Substitutions in a nanobody designed against a Barnesiella DUF4286 domain-containing protein

Target sequence: MIIFNTTYHADNARKDEFIDWLKESYIPTVVEHGLLREPQLTRIFADNEDEGTSLSLQFKSPDTESLERWHEECGEALLAEMQKRFGDQVLGFSTLLEVIDL

Starting nanobody, with both chains numbered sequentially rather than by an antibody scheme: QVQLVESGGALVQPGGSLRLSCAASGFTSPPFLVRWYRQAPGKEREWVAGMDILVPLTSYEDSVKGRFTISRDDARNTVYLQMNSLKPEDTAVYYCNVYSRKQYWGQGTQVTVSS

Computed backbone of the complex, before any changes:
């Protein structure tokens, strides 16, 4: 079980619009595609909040192959749309987390 | 300090190929995201391609998809943009942009596609 985490930094002038777009378009599209599931969107507390807002968006993926397939079928187009809408006012980078059972 | 240096811009005929390089130095931690932008005369700067470094997922603007490929060489701290089947519409100054805690920009490299 893999967690696909993307950390976003959004300009404060665009953050509400970005959050709305994630909730109304990005997340529903990913969930409808079906390979990634259990979305969680959180705000990251950071020292430089005057310069922007940091968010974490996480999904669960069964494995890395499912994530690669999702990217080819769905994710690349969503990332391109994000860039068209927000340009350099929203930046995102991803990390993979392996779930360790407690 | 952090420096980004683009290179590889040239004059080339339609249908030709170029490889742009973005050499990074001065980072205390690995960069997370690399992007290429371009700006044609009289136009706004536009996104061309991007690569997430930690999860190597790539994305492309529609007009370059299938013709341009972003890649990296970790040993040289260098990111490349391979540009094939070049068109006059690809004529622009190409900029490397790297995110590592904040954004960094290179100076740009000129690509001219002309007969």
């Amino acid at each position: 079980m893999i967690i696909f985490n993307t950390t976003y930094h959004a300009d404060n002038a665009r953050k509400d619009e970005f959050i709305d777009w994630l909730k109304e378009s990005y997340i529903p599209t990913v969930v409808e595609h079906g390979l990634l599931r259990e979305p969680q969107l959180t705000r990251i507390f950071a020292d430089n909040e005057d310069e922007g807002t940091s968010l974490s968006l996480q999904f669960k993926s069964p494995d890395t192959e499912s994530l690669e397939r999702w990217h080819e079928e769905c994710g690349e187009a969503l990332l391109a749309e994000m860039q068209k809408r927000f340009g350099d006012q929203v930046l995102g980078f991803s990390t993979l987390l392996e779930v360790i059972d407690l | 300090q952090v420096q980004l240096v683009e290179s590889g811009g040239a004059l080339v005929q339609p249908g030709g190929s170029l490889r742009l390089s973005c050499a990074a130095s001065g980072f205390t931690s690995p960069p997370f995201l690399v992007r290429w932008y371009r700006q044609a005369p009289g136009k706004e700067r536009e996104w061309v391609a991007g690569m997430d470094i930690l999860v190597p997922l790539t994305s492309y603007e529609d007009s370059v998809k299938g013709r341009f490929t972003i890649s990296r060489d970790d040993a040289r701290n260098t990111v490349y943009l391979q540009m094939n089947s070049l068109k006059p519409e690809d004529t622009a100054v190409y900029y490397c942009n790297v995110y590592s805690r904040k954004q960094y920009w290179g100076q740009g490299t000129q690509v001219t596609v002309s007969s």

All structures and binding outcomes here are computed predictions, with no experimental affinity data behind them.

Round 1 introduced L57D and T58A into CDR2 of the starting design, the initial template. L57 had rested against target helix residue H71, and T58 had hydrogen-bonded to H71 through its backbone. Predicted affinity was compromised, and the variant could not be placed reliably. Replacing a hydrophobic contact with a carboxylate may have been costly, although the two substitutions were not separated.

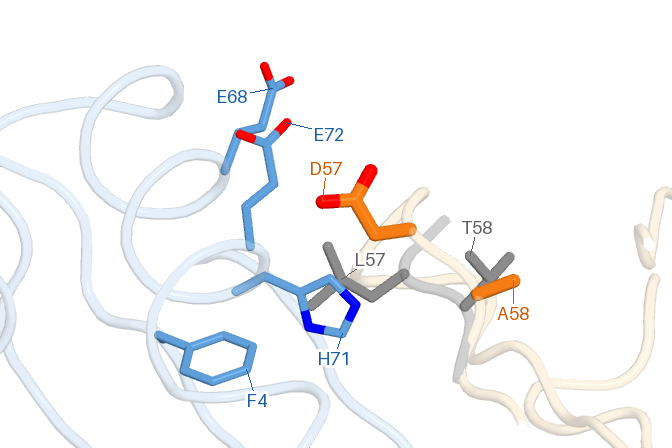
L57D and T58A overlaid on the template's pose near target F4, E68, H71 and E72, with old side chains gray, new ones orange and target residues blue. These views use one predicted model apiece and draw its polar contacts as dashes; a bond that most other predictions lack is treated as absent in the text.

Round 2 tested Y99N in CDR3, where the tyrosine had hydrogen-bonded to target H9 and lain against the strand residues H9, L91 and F93. Y99N gave a worse predicted binder, with no dependable docking geometry. Asparagine was probably too short and polar to cover this largely hydrophobic patch.

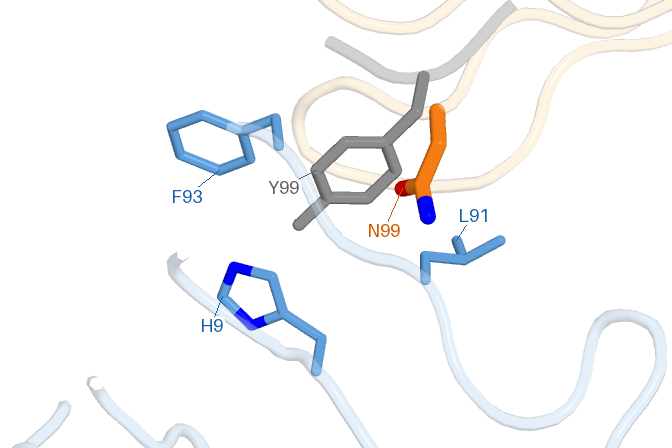
Y99N overlaid on the template's pose beside target H9, L91 and F93.

Round 3 made P31I at a CDR1 position that had no persistent contact with the target. The modelled outcome for target engagement was essentially no change. Isoleucine formed no lasting contact either, suggesting that the position lay outside the interface, and the template kept proline.

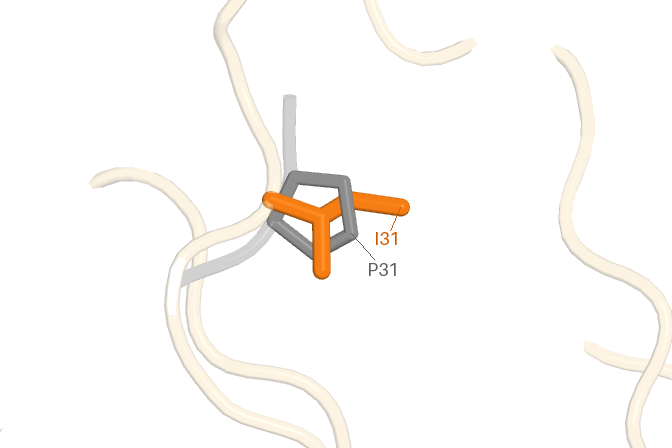
P31I, with no target residue close enough to be drawn.

Round 4 examined D52H in CDR2. The aspartate had sat against target strand residues F93 and S94, hydrogen-bonding to both the side chain and the backbone of S94. Predicted affinity fell, and the binding mode became uncertain. A bulkier imidazole presumably could not reproduce the hydrogen bonds of the compact carboxylate.

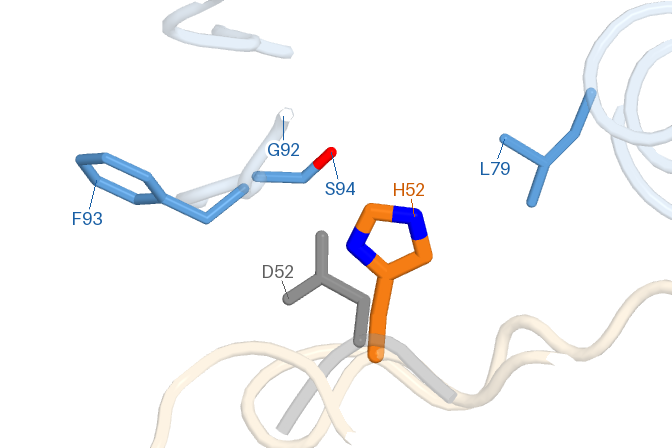
D52H beside target L79, G92, F93 and S94.

Round 5 combined F32Y and R35L in CDR1 with Y99H. F32 had contacted target F93, R35 had only grazed target Q83, G87, D88, V90 and L91, and Y99 had covered target H9, L91 and F93. The combination was a worse binder in the prediction and lacked a well-defined pose. Disturbed packing around target F93 was plausible, but no single substitution could be blamed.

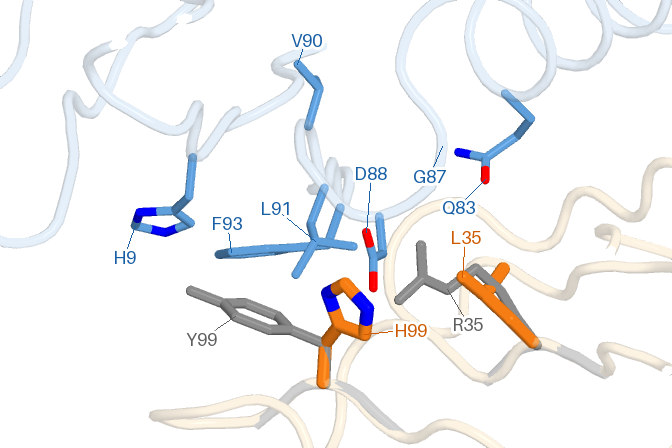
Y99H and R35L overlaid on the template's pose near target H9, Q83, D88, L91 and F93.

Round 6 paired L54K in CDR2 with Q103I in CDR3. L54 had brushed target F93, S94 and T95, while Q103 had touched target L91 and hydrogen-bonded to the backbone of target loop residue D88. The computed outcome was improved engagement, and this variant became the template. K54 remained peripheral, and I103 kept the L91 contact without the hydrogen bond. Target D88 gained a salt bridge with binder R35 and a hydrogen bond with binder Y37, whereas target E76 lost its contacts with binder S59, Y60 and K65. Nonpolar packing on L91 and the new pairing of D88 may have outweighed those losses, though neither substitution was tested alone.

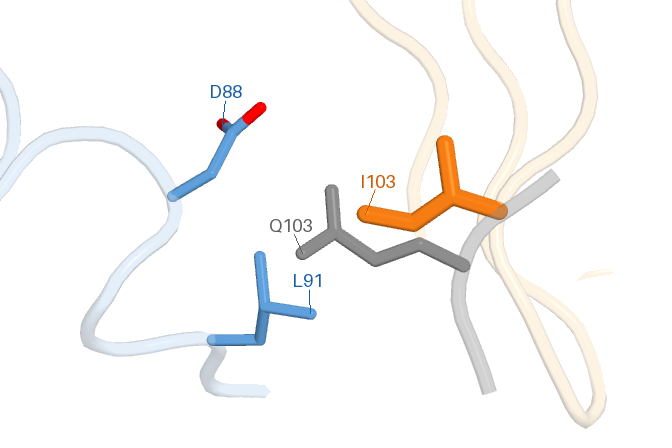
Q103I beside target D88 and L91.

Round 7 introduced L57F and I103L. In the template, L57 contacted target F4 and H71, and I103 contacted target L91. Affinity was predicted to be compromised. F57 additionally reached target L67, and L103 reached target D88. Binder R35 gained a hydrogen bond to target Q83, and binder K65 recovered its salt bridge with target E76. These added contacts did not explain the decline.

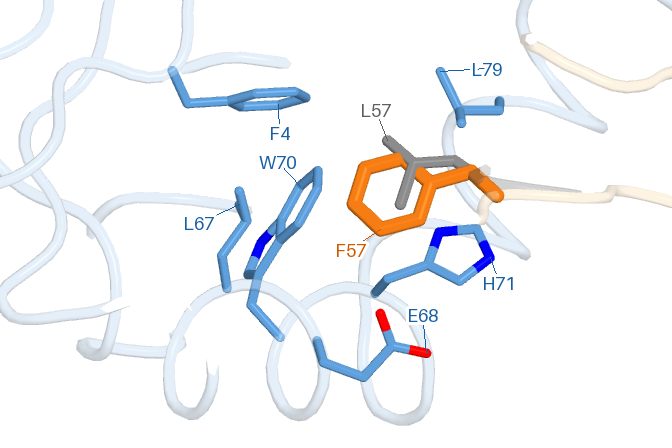
L57F among target F4, L67, W70, H71 and L79.

Round 8 brought together F32H, K54G and I103L, replacing residues that had respectively touched target F93, skimmed target S94 and T95, and met target L91. The result was a far worse predicted binder, for which no reliable placement emerged. The more polar histidine may have suited F93 poorly, but its effect was not isolated.

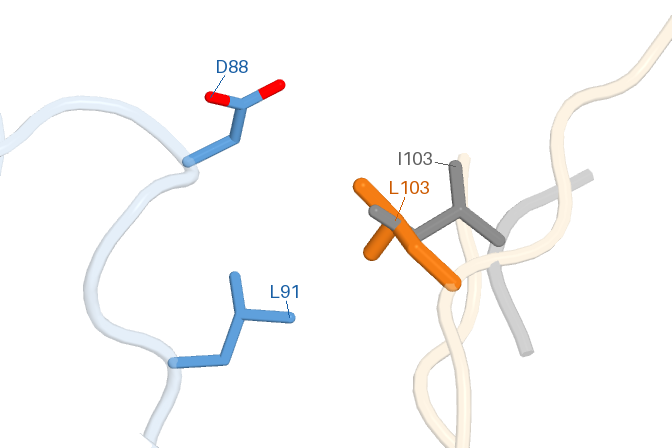
I103L beside target D88 and L91.

Round 9 combined K54G with L57F, altering the marginal contact with target S94 and T95 and the packing against target F4 and H71. The modelled outcome was a large loss of engagement. G54 only grazed target S94, F57 again extended to target L67, and binder V55 lost contact with target T95. The phenylalanine, shared with round 7, was a possible cause.

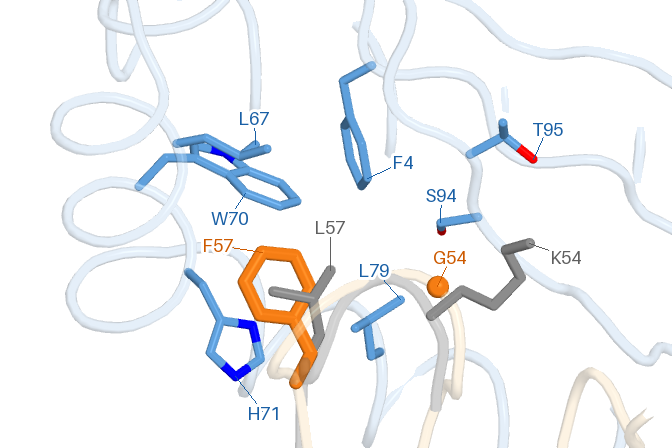
L57F and K54G near target F4, L67, H71, S94 and T95.

Round 10 tested L57F alone, at the leucine lying against target F4 and H71. Predicted affinity was severely compromised, and the complex had no trustworthy geometry. This isolated the phenylalanine as unfavorable, perhaps because its rigid ring fitted between the target's strand and helix less well than leucine did.

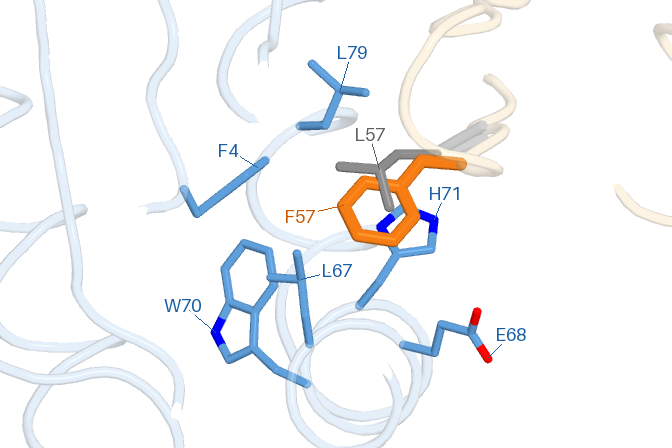
L57F near target F4, L67, E68, W70, H71 and L79.

Round 11 introduced F32M, K54Q and S59Y. F32 had contacted target F93, K54 had skimmed target S94 and T95, and S59 in CDR2 had touched target helix residues L79 and A80. Together they gave a far better predicted binder, which became the template. M32 retained the F93 contact and Q54 stayed marginal. Y59 lay against target L79, A80 and Q83, and binder L57 now also reached L79. Broader coverage of the helix by the aromatic ring was a likely contributor, although this round could not apportion credit.

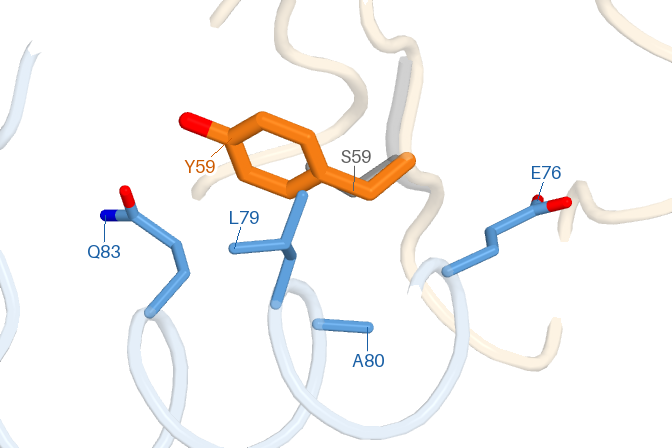
S59Y beside target E76, L79, A80 and Q83.

Round 12 made Q54G, removing a side chain that had only brushed target S94 and T95. The computed outcome for engagement was an improvement, and glycine was carried forward. G54 grazed target F93 and S94, while binder V55 lost its contacts with target S94 and T95. The contacts did not account for the gain, but glycine may have eased the CDR2 turn. The result also suggested that glycine had not driven the losses in rounds 8 and 9.

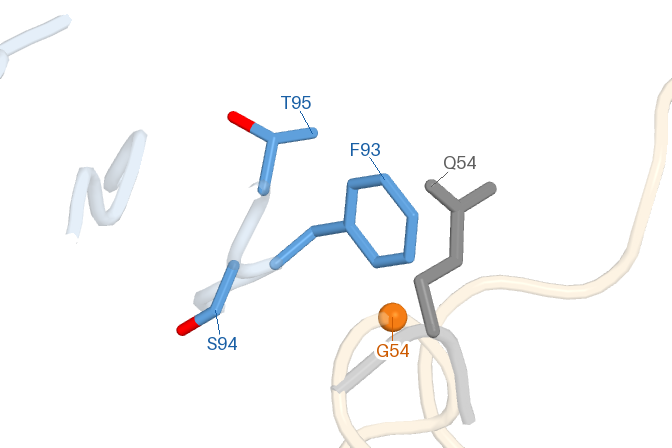
Q54G near target F93, S94 and T95.

Round 13 tested the reversion Y59S, where the tyrosine now spanned target E76, L79, A80 and Q83. Predicted affinity dropped sharply, and the variant could not be docked with confidence. Serine had supported a pose in earlier templates but presumably covered too little of the helix to match tyrosine, supporting a major role for S59Y in round 11.

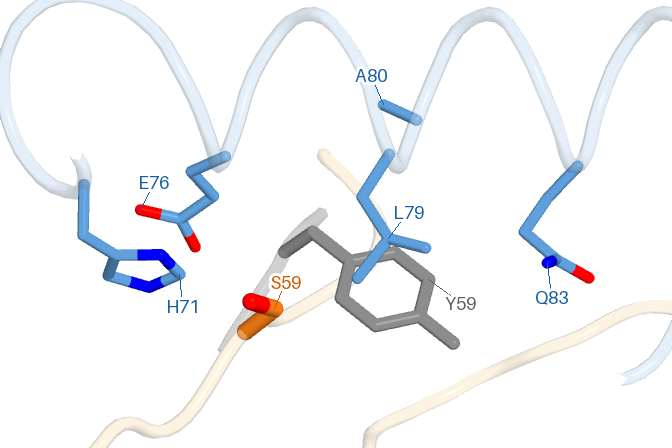
Y59S beside target H71, E76, L79, A80 and Q83.

Round 14 combined D52Y, T58K and Y99S. D52 had contacted target F93 and hydrogen-bonded to target S94, T58 had made its backbone hydrogen bond to target H71, and Y99 now touched only target L91. The variant was a far worse binder by prediction. Y52 lay against target L79, G92, F93 and S94 but made no hydrogen bonds to S94, while K58 and S99 preserved their predecessors' contacts. Binder V55 regained target S94 and T95, but binder W47 lost target K84 and binder Y59 lost target E76. The missing hydrogen bonds were a plausible cause, consistent with round 4, though not an isolated one.

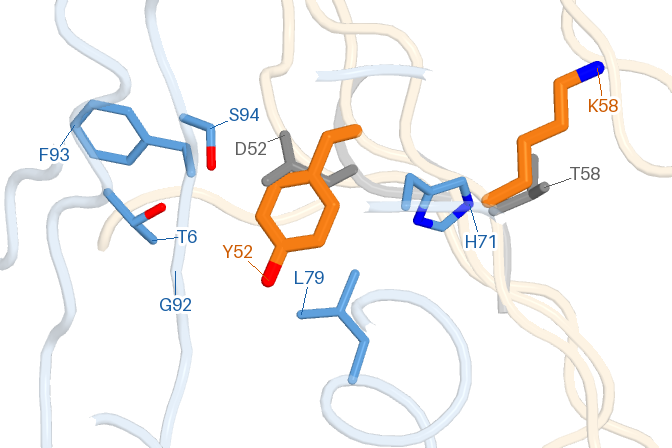
D52Y and T58K near target H71, L79, G92, F93 and S94.

Round 15 introduced M32Q, L57F and, in CDR3, R101G. M32 had contacted target F93, L57 had met target F4, H71 and L79, and R101 had made no lasting contact. The modelled outcome was a loss of engagement. Q32 still touched F93, F57 added target L67 and W70, and G101 remained out of contact. Binder Y99 regained F93, but binder Y37 lost a hydrogen bond to target Q83, and the K84 and E76 contacts lost in round 14 were again absent. The ring at position 57 may have shifted the nanobody on the helices, although the other substitutions could have contributed.

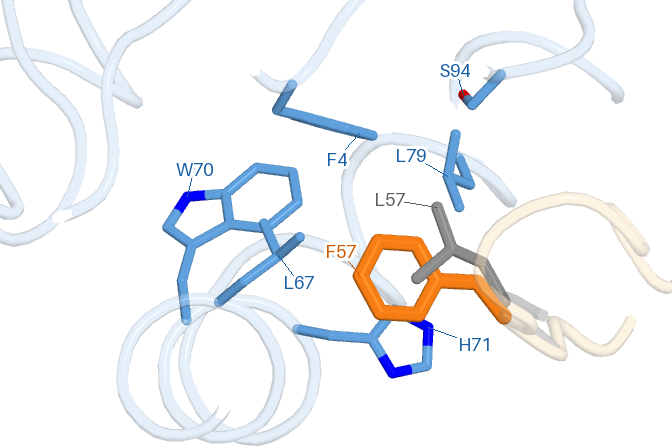
L57F among target F4, L67, W70, H71, L79 and S94.

Round 16 paired R35Y with D52E. R35 had formed the salt bridge with target D88, and D52 had hydrogen-bonded to target S94 beside F93. Predicted affinity was greatly compromised, and no credible pose was obtained. Tyrosine could not supply the positive charge, and glutamate probably placed its carboxylate too far out, so either substitution might have been responsible.

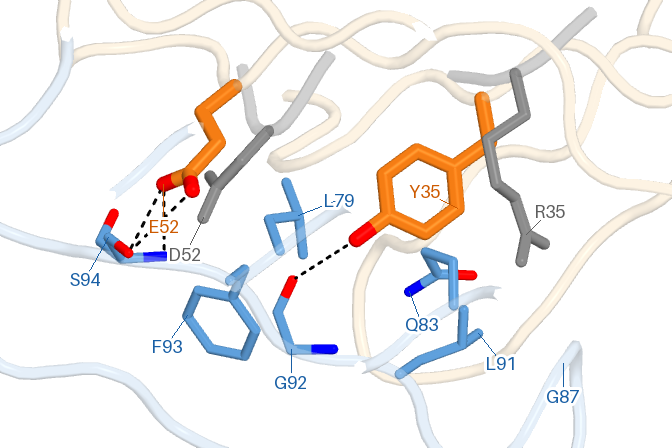
D52E and R35Y near target L79, Q83, L91, F93 and S94.

The best design was the round 12 template, carrying F32M, L54G, S59Y and Q103I relative to the start. It was predicted to bind far better than the starting nanobody, with a confidently modelled interface.

Final sequence: QVQLVESGGALVQPGGSLRLSCAASGFTSPPMLVRWYRQAPGKEREWVAGMDIGVPLTYYEDSVKGRFTISRDDARNTVYLQMNSLKPEDTAVYYCNVYSRKIYWGQGTQVTVSS

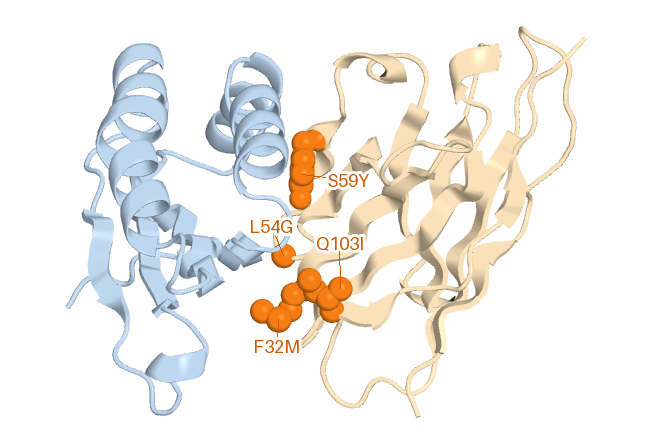
The final complex, with the target pale blue, the nanobody pale orange and side chains differing from the start shown as orange spheres.

Overall, the predictions favored a binder that covered both the target's helices and its neighboring strands. On the helices, they favored tyrosine at binder position 59 across target E76, L79, A80 and Q83, and leucine at 57 against target F4, H71 and L79. Binder W47 added packing there, T58 and Y60 supplied backbone hydrogen bonds, and D62 and K65 paired with target K84 and E76. Of these supporting residues, only T58 was varied.

On the strands, the predictions favored aspartate at binder position 52 for target S94, and largely hydrophobic side chains, namely M32, V55, Y99 and I103, over target F93, L96 and L91. Binder R35 and Y37 gave target D88 a positive charge and a hydrogen-bond donor, and position 54 did best as glycine. The substitutions to avoid were phenylalanine at 57, serine in place of Y59, asparagine at 99 and larger residues at 52, some of which added contacts in variants still predicted to bind worse.